The target is a bacterial integrase DNA-binding domain-containing protein.

Target sequence: MPRTVAPLTDTEIRKSKKQRLFDGGGLMLERLPSGARIWRLRYIRPSGARNRISLGAYPEVSLANARKRRDEVRALLRKGLELRRSSSPAVDGSE

Starting minibinder sequence: SSFLEEIRAVVEEGGDERAYQRVIMRWLRRGDPEIARMFRNLIKRAGIDVQDLFDLLFDILFQ

Backbone model:
Amino acid sequence: MPRTVAPLTDTEIRKSKKQRLFDGGGLMLERLPSGARIWRLRYIRPSGARNRISLGAYPEVSLANARKRRDEVRALLRKGLELRRSSSPAVDGSE
Amino acid sequence: SSFLEEIRAVVEEGGDERAYQRVIMRWLRRGDPEIARMFRNLIKRAGIDVQDLFDLLFDILFQ
Repeated sequence: MPRTVAPLTDTEIRKSKKQRLFDGGGLMLERLPSGARIWRLRYIRPSGARNRISLGAYPEVSLANARKRRDEVRALLRKGLELRRSSSPAVDGSE
Repeated sequence: SSFLEEIRAVVEEGGDERAYQRVIMRWLRRGDPEIARMFRNLIKRAGIDVQDLFDLLFDILFQ
């Protein structure tokens, strides 16, 4: 479904001078002081504290591949949250 | 003992980052092969730093 954040385009990425560009779903492209541009996925810890993970450098990692990596990491986050909720008997006695 | 109990014990005993990674990988392989496959794909295909992925899982499970 369409979203509250307009998706990035390749033209926008090439032309923008902004320090941060956002694609939605937590994906952003960040320009470092060195000039390097890094794909990041932002997430929130269960405590509420924010964190982020690097998904690789633009342009070596394309917009399309950054989106794939975002979706895969988000799936891993969801699975980790499921394990957290079911930390009681469902995992007991595996040894 | 639960996964969270094992991880908490490693951290409290002053175990290094590799110690908690070993526990996480053991439980992931034993409990959910899908997560193990996801982890390997992100490392191999995407080249994402393995330490970052362990830290992310630690954040979600422990924090």

Nothing here is measured: every structure and outcome is a computed prediction.

The first step is D49->S. Against the starting design, which serves as the template, it is predicted to lose heavily on binding. Binder D49 sits in a loop and has no steady target contact, yet the serine variant cannot be placed reliably on the target. The contacts do not explain this, and the aspartate stays.

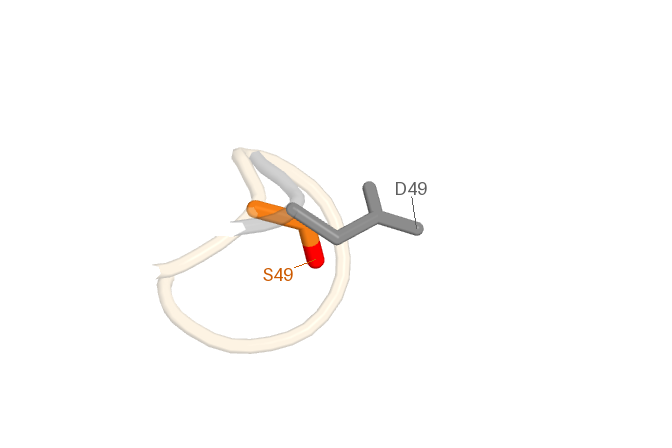
D49->S, with the old side chain in gray and the new in orange; target residues, blue in the close-ups, are too distant to appear here. Each close-up shows one of several predicted models, with close polar atoms joined by dashes; the text goes by what most predictions agree on, which may be fewer bonds.

In the modelling, L61->F/Q63->N appears to compromise binding severely. The binder's L61, in helix 4, rests against target R84 and hydrogen-bonds to it through the backbone, while the terminal Q63 lies against target R45. The variant has no dependable binding position. A rigid aromatic ring may fit poorly where the leucine sits, but the two changes are not separated here, and both are dropped.

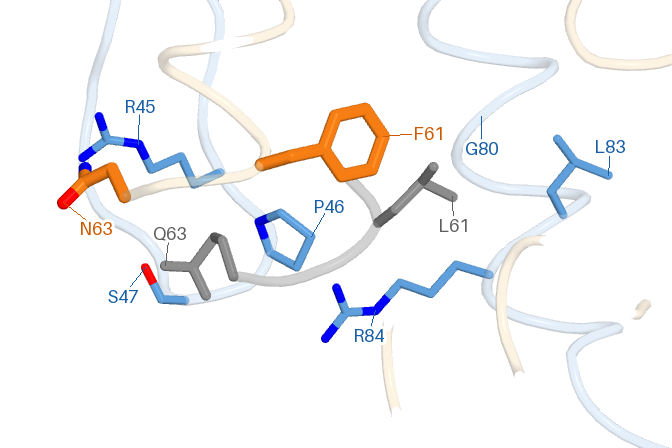
L61->F/Q63->N laid onto the template's pose, near target R45, P46, L83 and R84.

R45->A/L56->W/D59->W is predicted to impair binding to the target greatly. Binder R45, in a loop, forms a salt bridge with target E72. On helix 4, binder L56 nestles among target Y43, I53 and L77, and binder D59 hydrogen-bonds to target Y43 and N51 while pairing with target R45. The changes remove both salt bridges and introduce two bulky rings, which plausibly explains why no convincing complex emerges. The template stands.

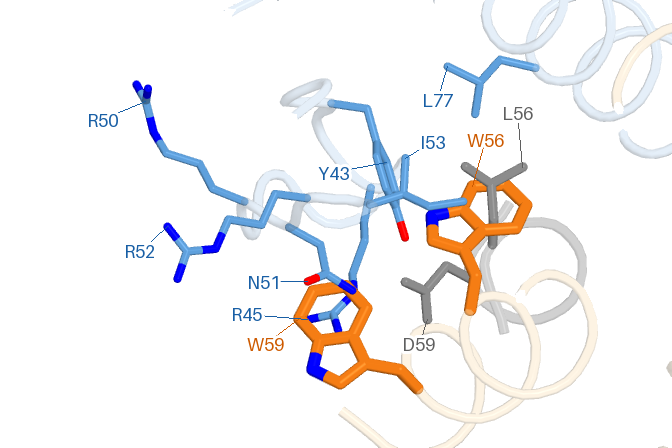
L56->W and D59->W laid onto the template's pose, with target Y43, R45, N51, I53 and L77.

Compared with the template, the F58->Y variant ranks about equally for predicted binding. Position 58 belongs to the binder's helix 4, but neither ring makes a lasting contact with the target, so the added hydroxyl seems to have nothing to engage. Phenylalanine is retained.

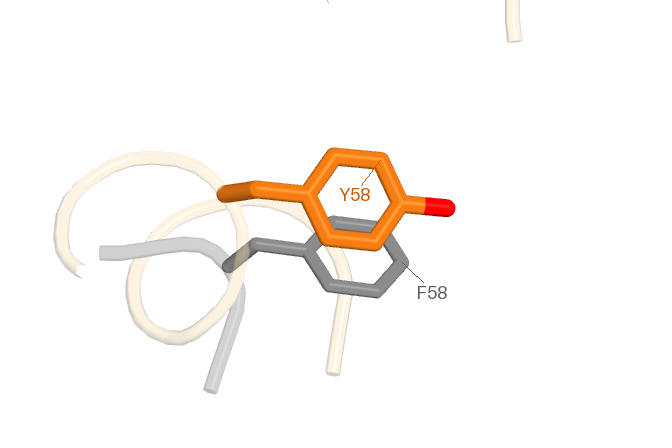
F58->Y, with no target residue near enough to draw.

For this binder, M25->E/D55->T is expected to help binding. Binder position 25, in helix 2, has no steady target contact before or after. In helix 4, T55 grazes target Y43, R45 and N51, where the aspartate has no regular partner.

Other contacts rearrange. Binder D52 gains a hydrogen bond to the backbone of target S54, and binder L56 reaches target V73. Binder D32 trades its salt bridge with target K79 for packing against target L83, while binder I60 leaves target G80 and L81. The benefit may come from a better seating of helix 4, though neither change can be credited alone. The variant becomes the template.

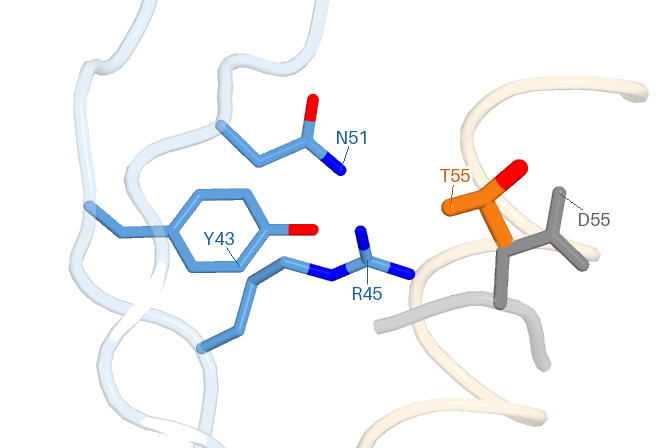
D55->T beside target Y43, R45 and N51.

Against this template, L4->R is predicted to win on binding. The binder's L4, in helix 1, touches target S87 in the starting design, but by now has no steady contact, and the arginine makes none either. Elsewhere, the backbone of binder I60 gains a hydrogen bond to target R84, and binder E34 loses its packing against target K79. Arginine generally tolerates solvent better than leucine, but no direct contact accounts for the improvement. R4 is carried forward.

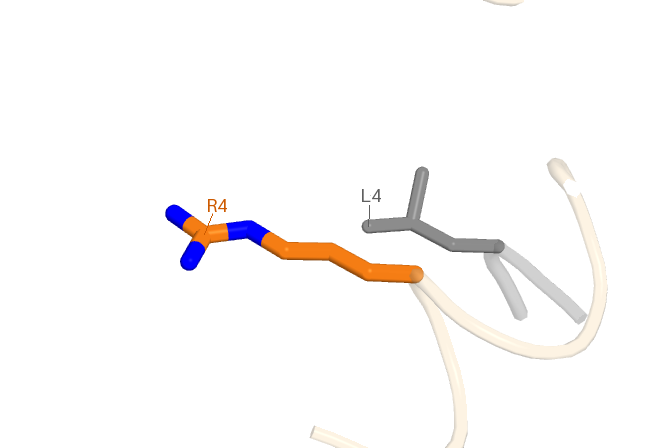
L4->R, with no target residue within drawing range.

By computation, F39->L/D52->A/D59->Q appears to weaken binding sharply. In the template, binder F39 on helix 3 presses on target L76. Binder D52 lies against target I53 and bonds to the S54 backbone, and binder D59 engages target Y43 and R45. The variant finds no reliable position. Leucine offers less surface, alanine has no side-chain hydrogen bond acceptor, and glutamine cannot form a salt bridge, so any of the three could contribute. None is kept.

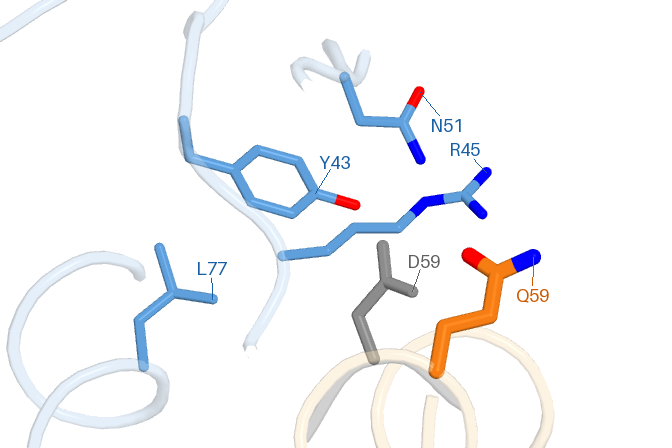
D59->Q among target Y43, R45, N51 and L77.

I35->T/D52->T/L61->E is modelled as greatly impairing binding to the target. Binder I35, in helix 3, spans target K79 and L83, whereas the smaller, more polar threonine reaches only K79. Binder T52 still meets target I53 but lacks the aspartate's bond to the S54 backbone. Binder E61 forms a salt bridge with target R45, replacing the leucine's faint contact with target R84.

The whole binder shifts, and its D32 leaves target L83 to pair with K79 again. The added salt bridges apparently do not make up for the lost packing and hydrogen bond, and the template is unchanged.

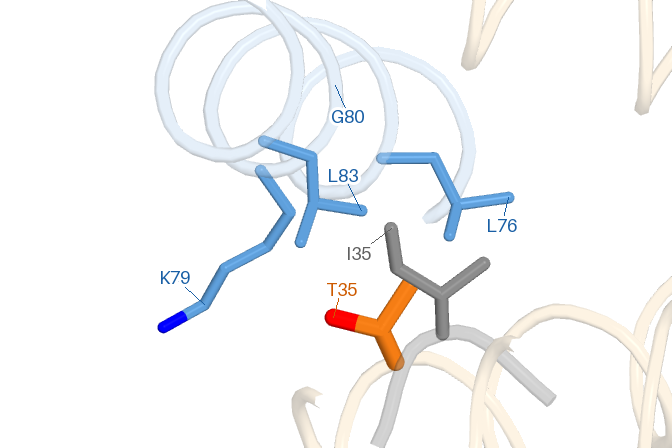
I35->T with target L76, K79, G80 and L83.

Set beside the template, the M38->V/N41->I variant ranks far lower for predicted binding. Both positions lie on the binder's helix 3, where M38 covers target A75 and L76 and N41 has no steady partner. No trustworthy complex results. Loss of the methionine's hydrophobic contact is the more obvious suspect, although this step cannot separate the two. The pair is discarded.

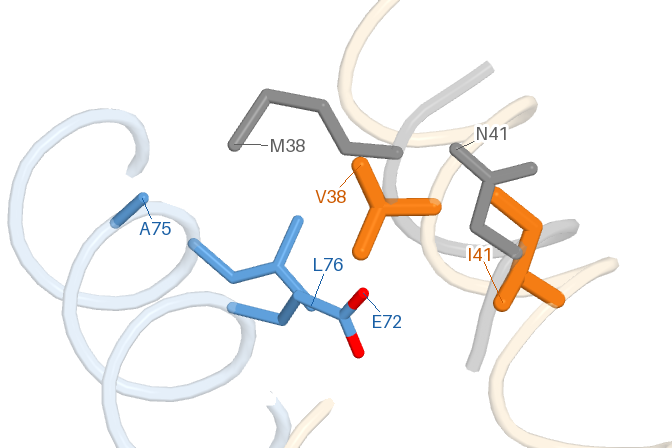
M38->V/N41->I facing target E72, A75 and L76.

For this binder, M38->V alone is predicted to hinder binding severely. The variant again lacks a well-defined position, so the valine suffices for a loss like that of the preceding step. Methionine is long and flexible enough to lie across target A75 and L76. Valine is short, branched near the backbone and less favorable in a helix, and probably fits this patch less well. M38 stays.

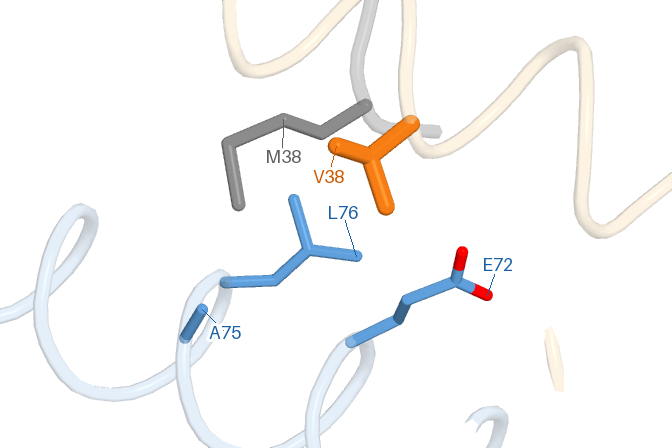
M38->V facing target E72, A75 and L76.

Against the template, F39->R/R45->F/D52->E is expected to lose by a wide margin on binding. The first change puts a charge where binder F39 meets the nonpolar target L76. The second relieves binder R45 of its proximity to the like charges of target K68 and R69, but sacrifices its salt bridge with target E72. The third lengthens the side chain that bonds to the backbone of target S54. With no credible arrangement for the variant, these possible costs cannot be told apart, and all three changes are dropped.

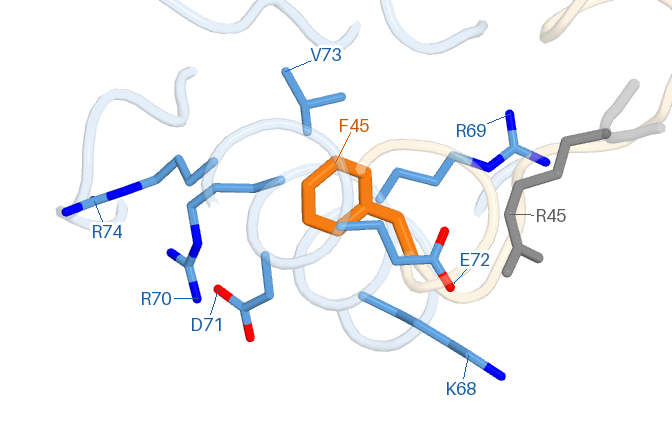
R45->F laid onto the template's pose, near target K68, R69, E72 and V73.

In the prediction, G47->V/L56->W/Q63->D appears to compromise binding badly. The binder's loop residue G47 skims target L55 and G56, its L56 sits against target Y43, V73 and L77, and its Q63 touches target P46 and makes a backbone hydrogen bond to target R84. The variant cannot be positioned with confidence. Both variants containing W56 fare poorly, which suggests limited room there, although valine could also strain a loop built around glycine. The template stands.

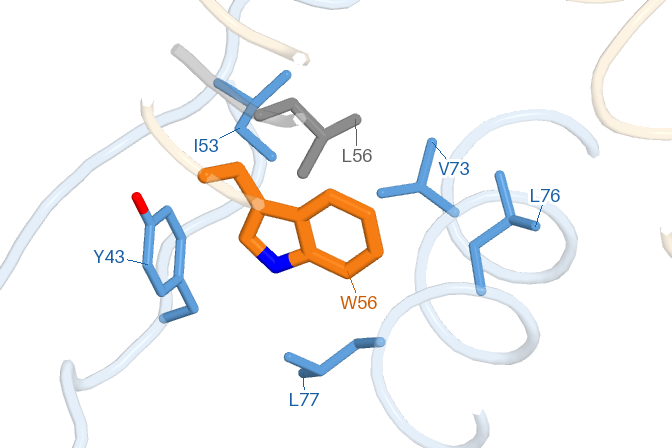
L56->W among target Y43, I53, V73, L76 and L77.

I35->V/I48->V is predicted to impair binding to the target. Each change trims one carbon from a hydrophobic side chain. Binder V48, in a loop, preserves the isoleucine's contact with target L55, while binder V35 keeps target K79 but loses L83. Thinner packing is a reasonable explanation, and both isoleucines remain.

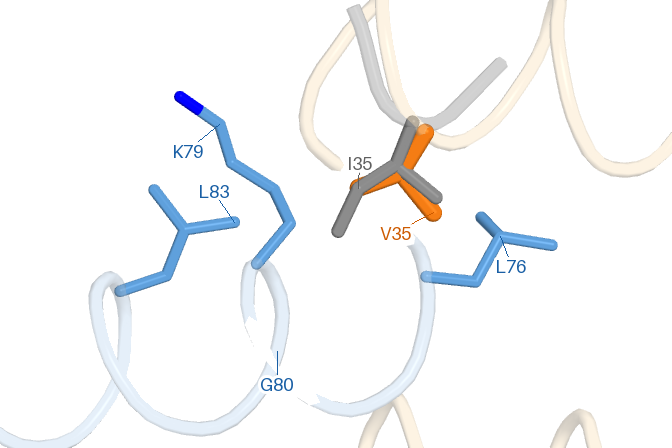
I35->V with target L76, K79, G80 and L83.

Benchmarked against the template, the A9->R/N41->I/F62->H variant ranks higher for predicted binding. Binder position 9, in helix 1, has no steady target contact in either form. Binder I41 lightly brushes target E72, which the asparagine does not engage. The clearest difference is in the binder's terminal loop, where F62 only grazes target R84 but H62 settles against both P46 and R84, as binder Q63 gives up target P46.

A smaller, polar ring may suit this spot between a proline and an arginine, though its contribution is not isolated. All three changes enter the template.

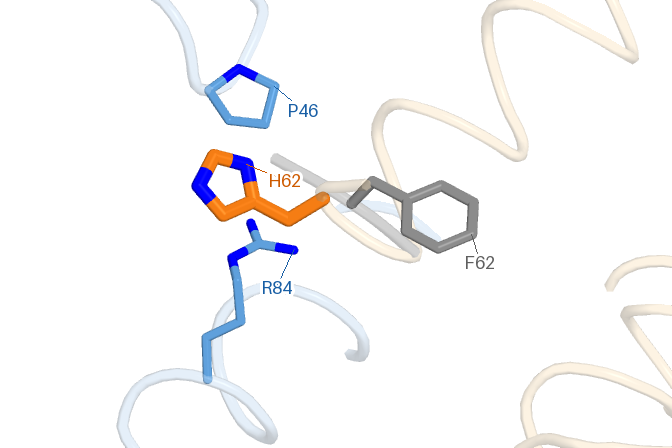
F62->H beside target P46 and R84.

For this binder, I35->V/Q63->N is computed to be roughly neutral. The packing of binder I35 on target K79 and L83 gives way to glancing contacts with these two and L76. Binder N63 just reaches target R84, where Q63 now has no steady partner, and binder H62 gains a backbone hydrogen bond to the same arginine. Small losses and gains may cancel, or the earlier loss with two valines may owe more to I48->V. Neither change is adopted.

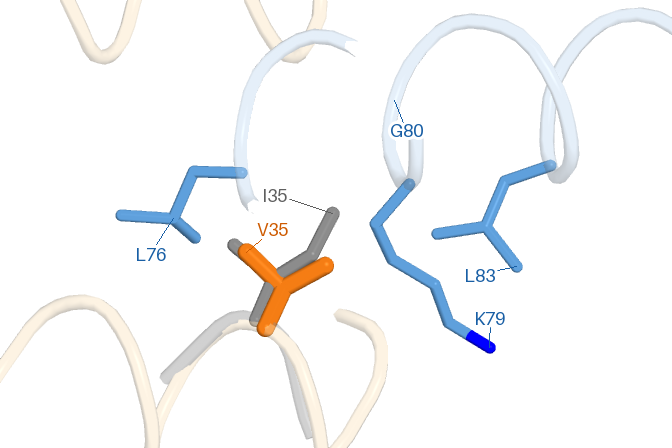
I35->V near target L76, K79, G80 and L83.

Against the template, Q63->N alone is predicted to tie on binding. The shorter amide rests on target P46, while the glutamine has no lasting contact. Chain ends are often mobile, which may make such a contact worth little. Q63 stays.

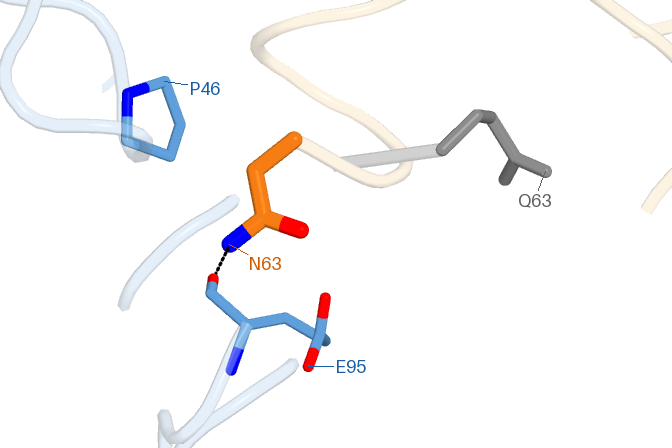
Q63->N with target P46 and E95, the old binder laid onto the new pose.

As modelled, K44->R/Q63->N appears to be neutral. Binder position 44, in helix 3, keeps its positive charge and engages the target in neither form. This time binder N63 has no steady contact either, which supports the view that the terminus is loosely held. The template is unchanged.

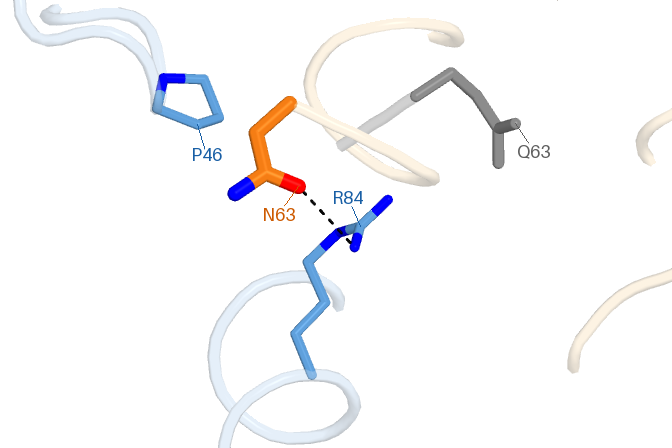
Q63->N with target P46 and R84, the old binder laid onto the new pose.

M38->V, made on the template that now carries R9, I41 and H62, is predicted to impair binding to the target. Binder V38 meets target E72 and L76 but loses the methionine's contact with A75, and binder I35 moves from target L83 to L76. The loss is clear, though smaller than on the earlier template, and again suggests that the site favors methionine's reach. The change is dropped.

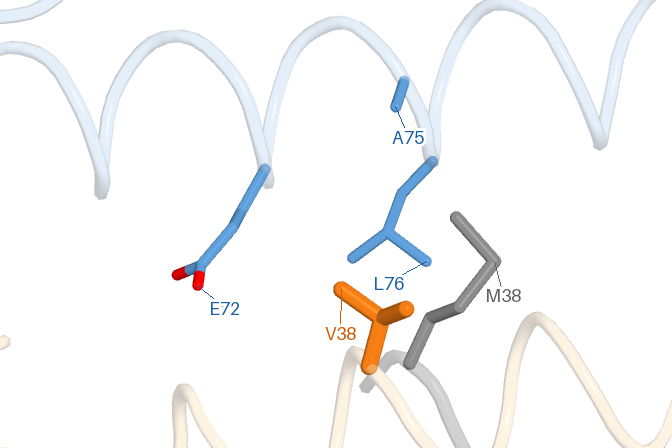
M38->V beside target E72, A75 and L76.

The best design is therefore the template carrying L4->R/A9->R/M25->E/N41->I/D55->T/F62->H. It ranks far above the start for predicted binding, and its interface is modelled with moderate confidence.

Final sequence: SSFREEIRRVVEEGGDERAYQRVIERWLRRGDPEIARMFRILIKRAGIDVQDLFTLLFDILHQ

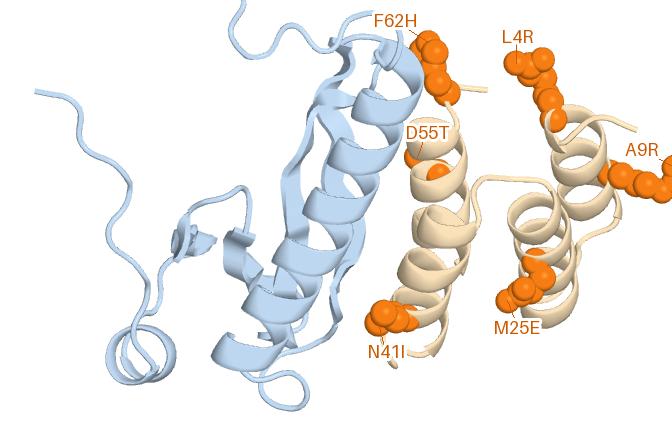
The whole final complex, with the target in pale blue, the binder in pale orange and the side chains that differ from the start as orange spheres.

The predictions favor a binder that covers the target's helical patch of V73, A75, L76 and L77 with closely fitted hydrophobic side chains: M38, F39 and L42 from helix 3, and L56 and I60 from helix 4. Binder I35 extends this surface to target K79 and L83, and binder I48 to target L55. The best-supported preference is for the long methionine over valine at position 38.

Polar contacts frame the patch. Binder D52 bonds to the backbone of target S54, binder D59 to target Y43 and R45, and binder R45 to target E72, while the backbones of binder A46 and I60 engage target R69 and R84. Threonine at binder position 55 and histidine at 62 accompany predicted gains, though only alongside other changes. Binder positions 44, 58 and 63 tolerate conservative replacements.

The predictions disfavor variants that shorten several hydrophobic contacts, put tryptophan at binder position 56 or a charge at 39, or replace binder R45, D52, D59 or L61, although this evidence comes from combined changes. Positions without steady target contacts also matter: the binder is predicted to do better with arginine than leucine at 4, and far better with aspartate than serine at 49.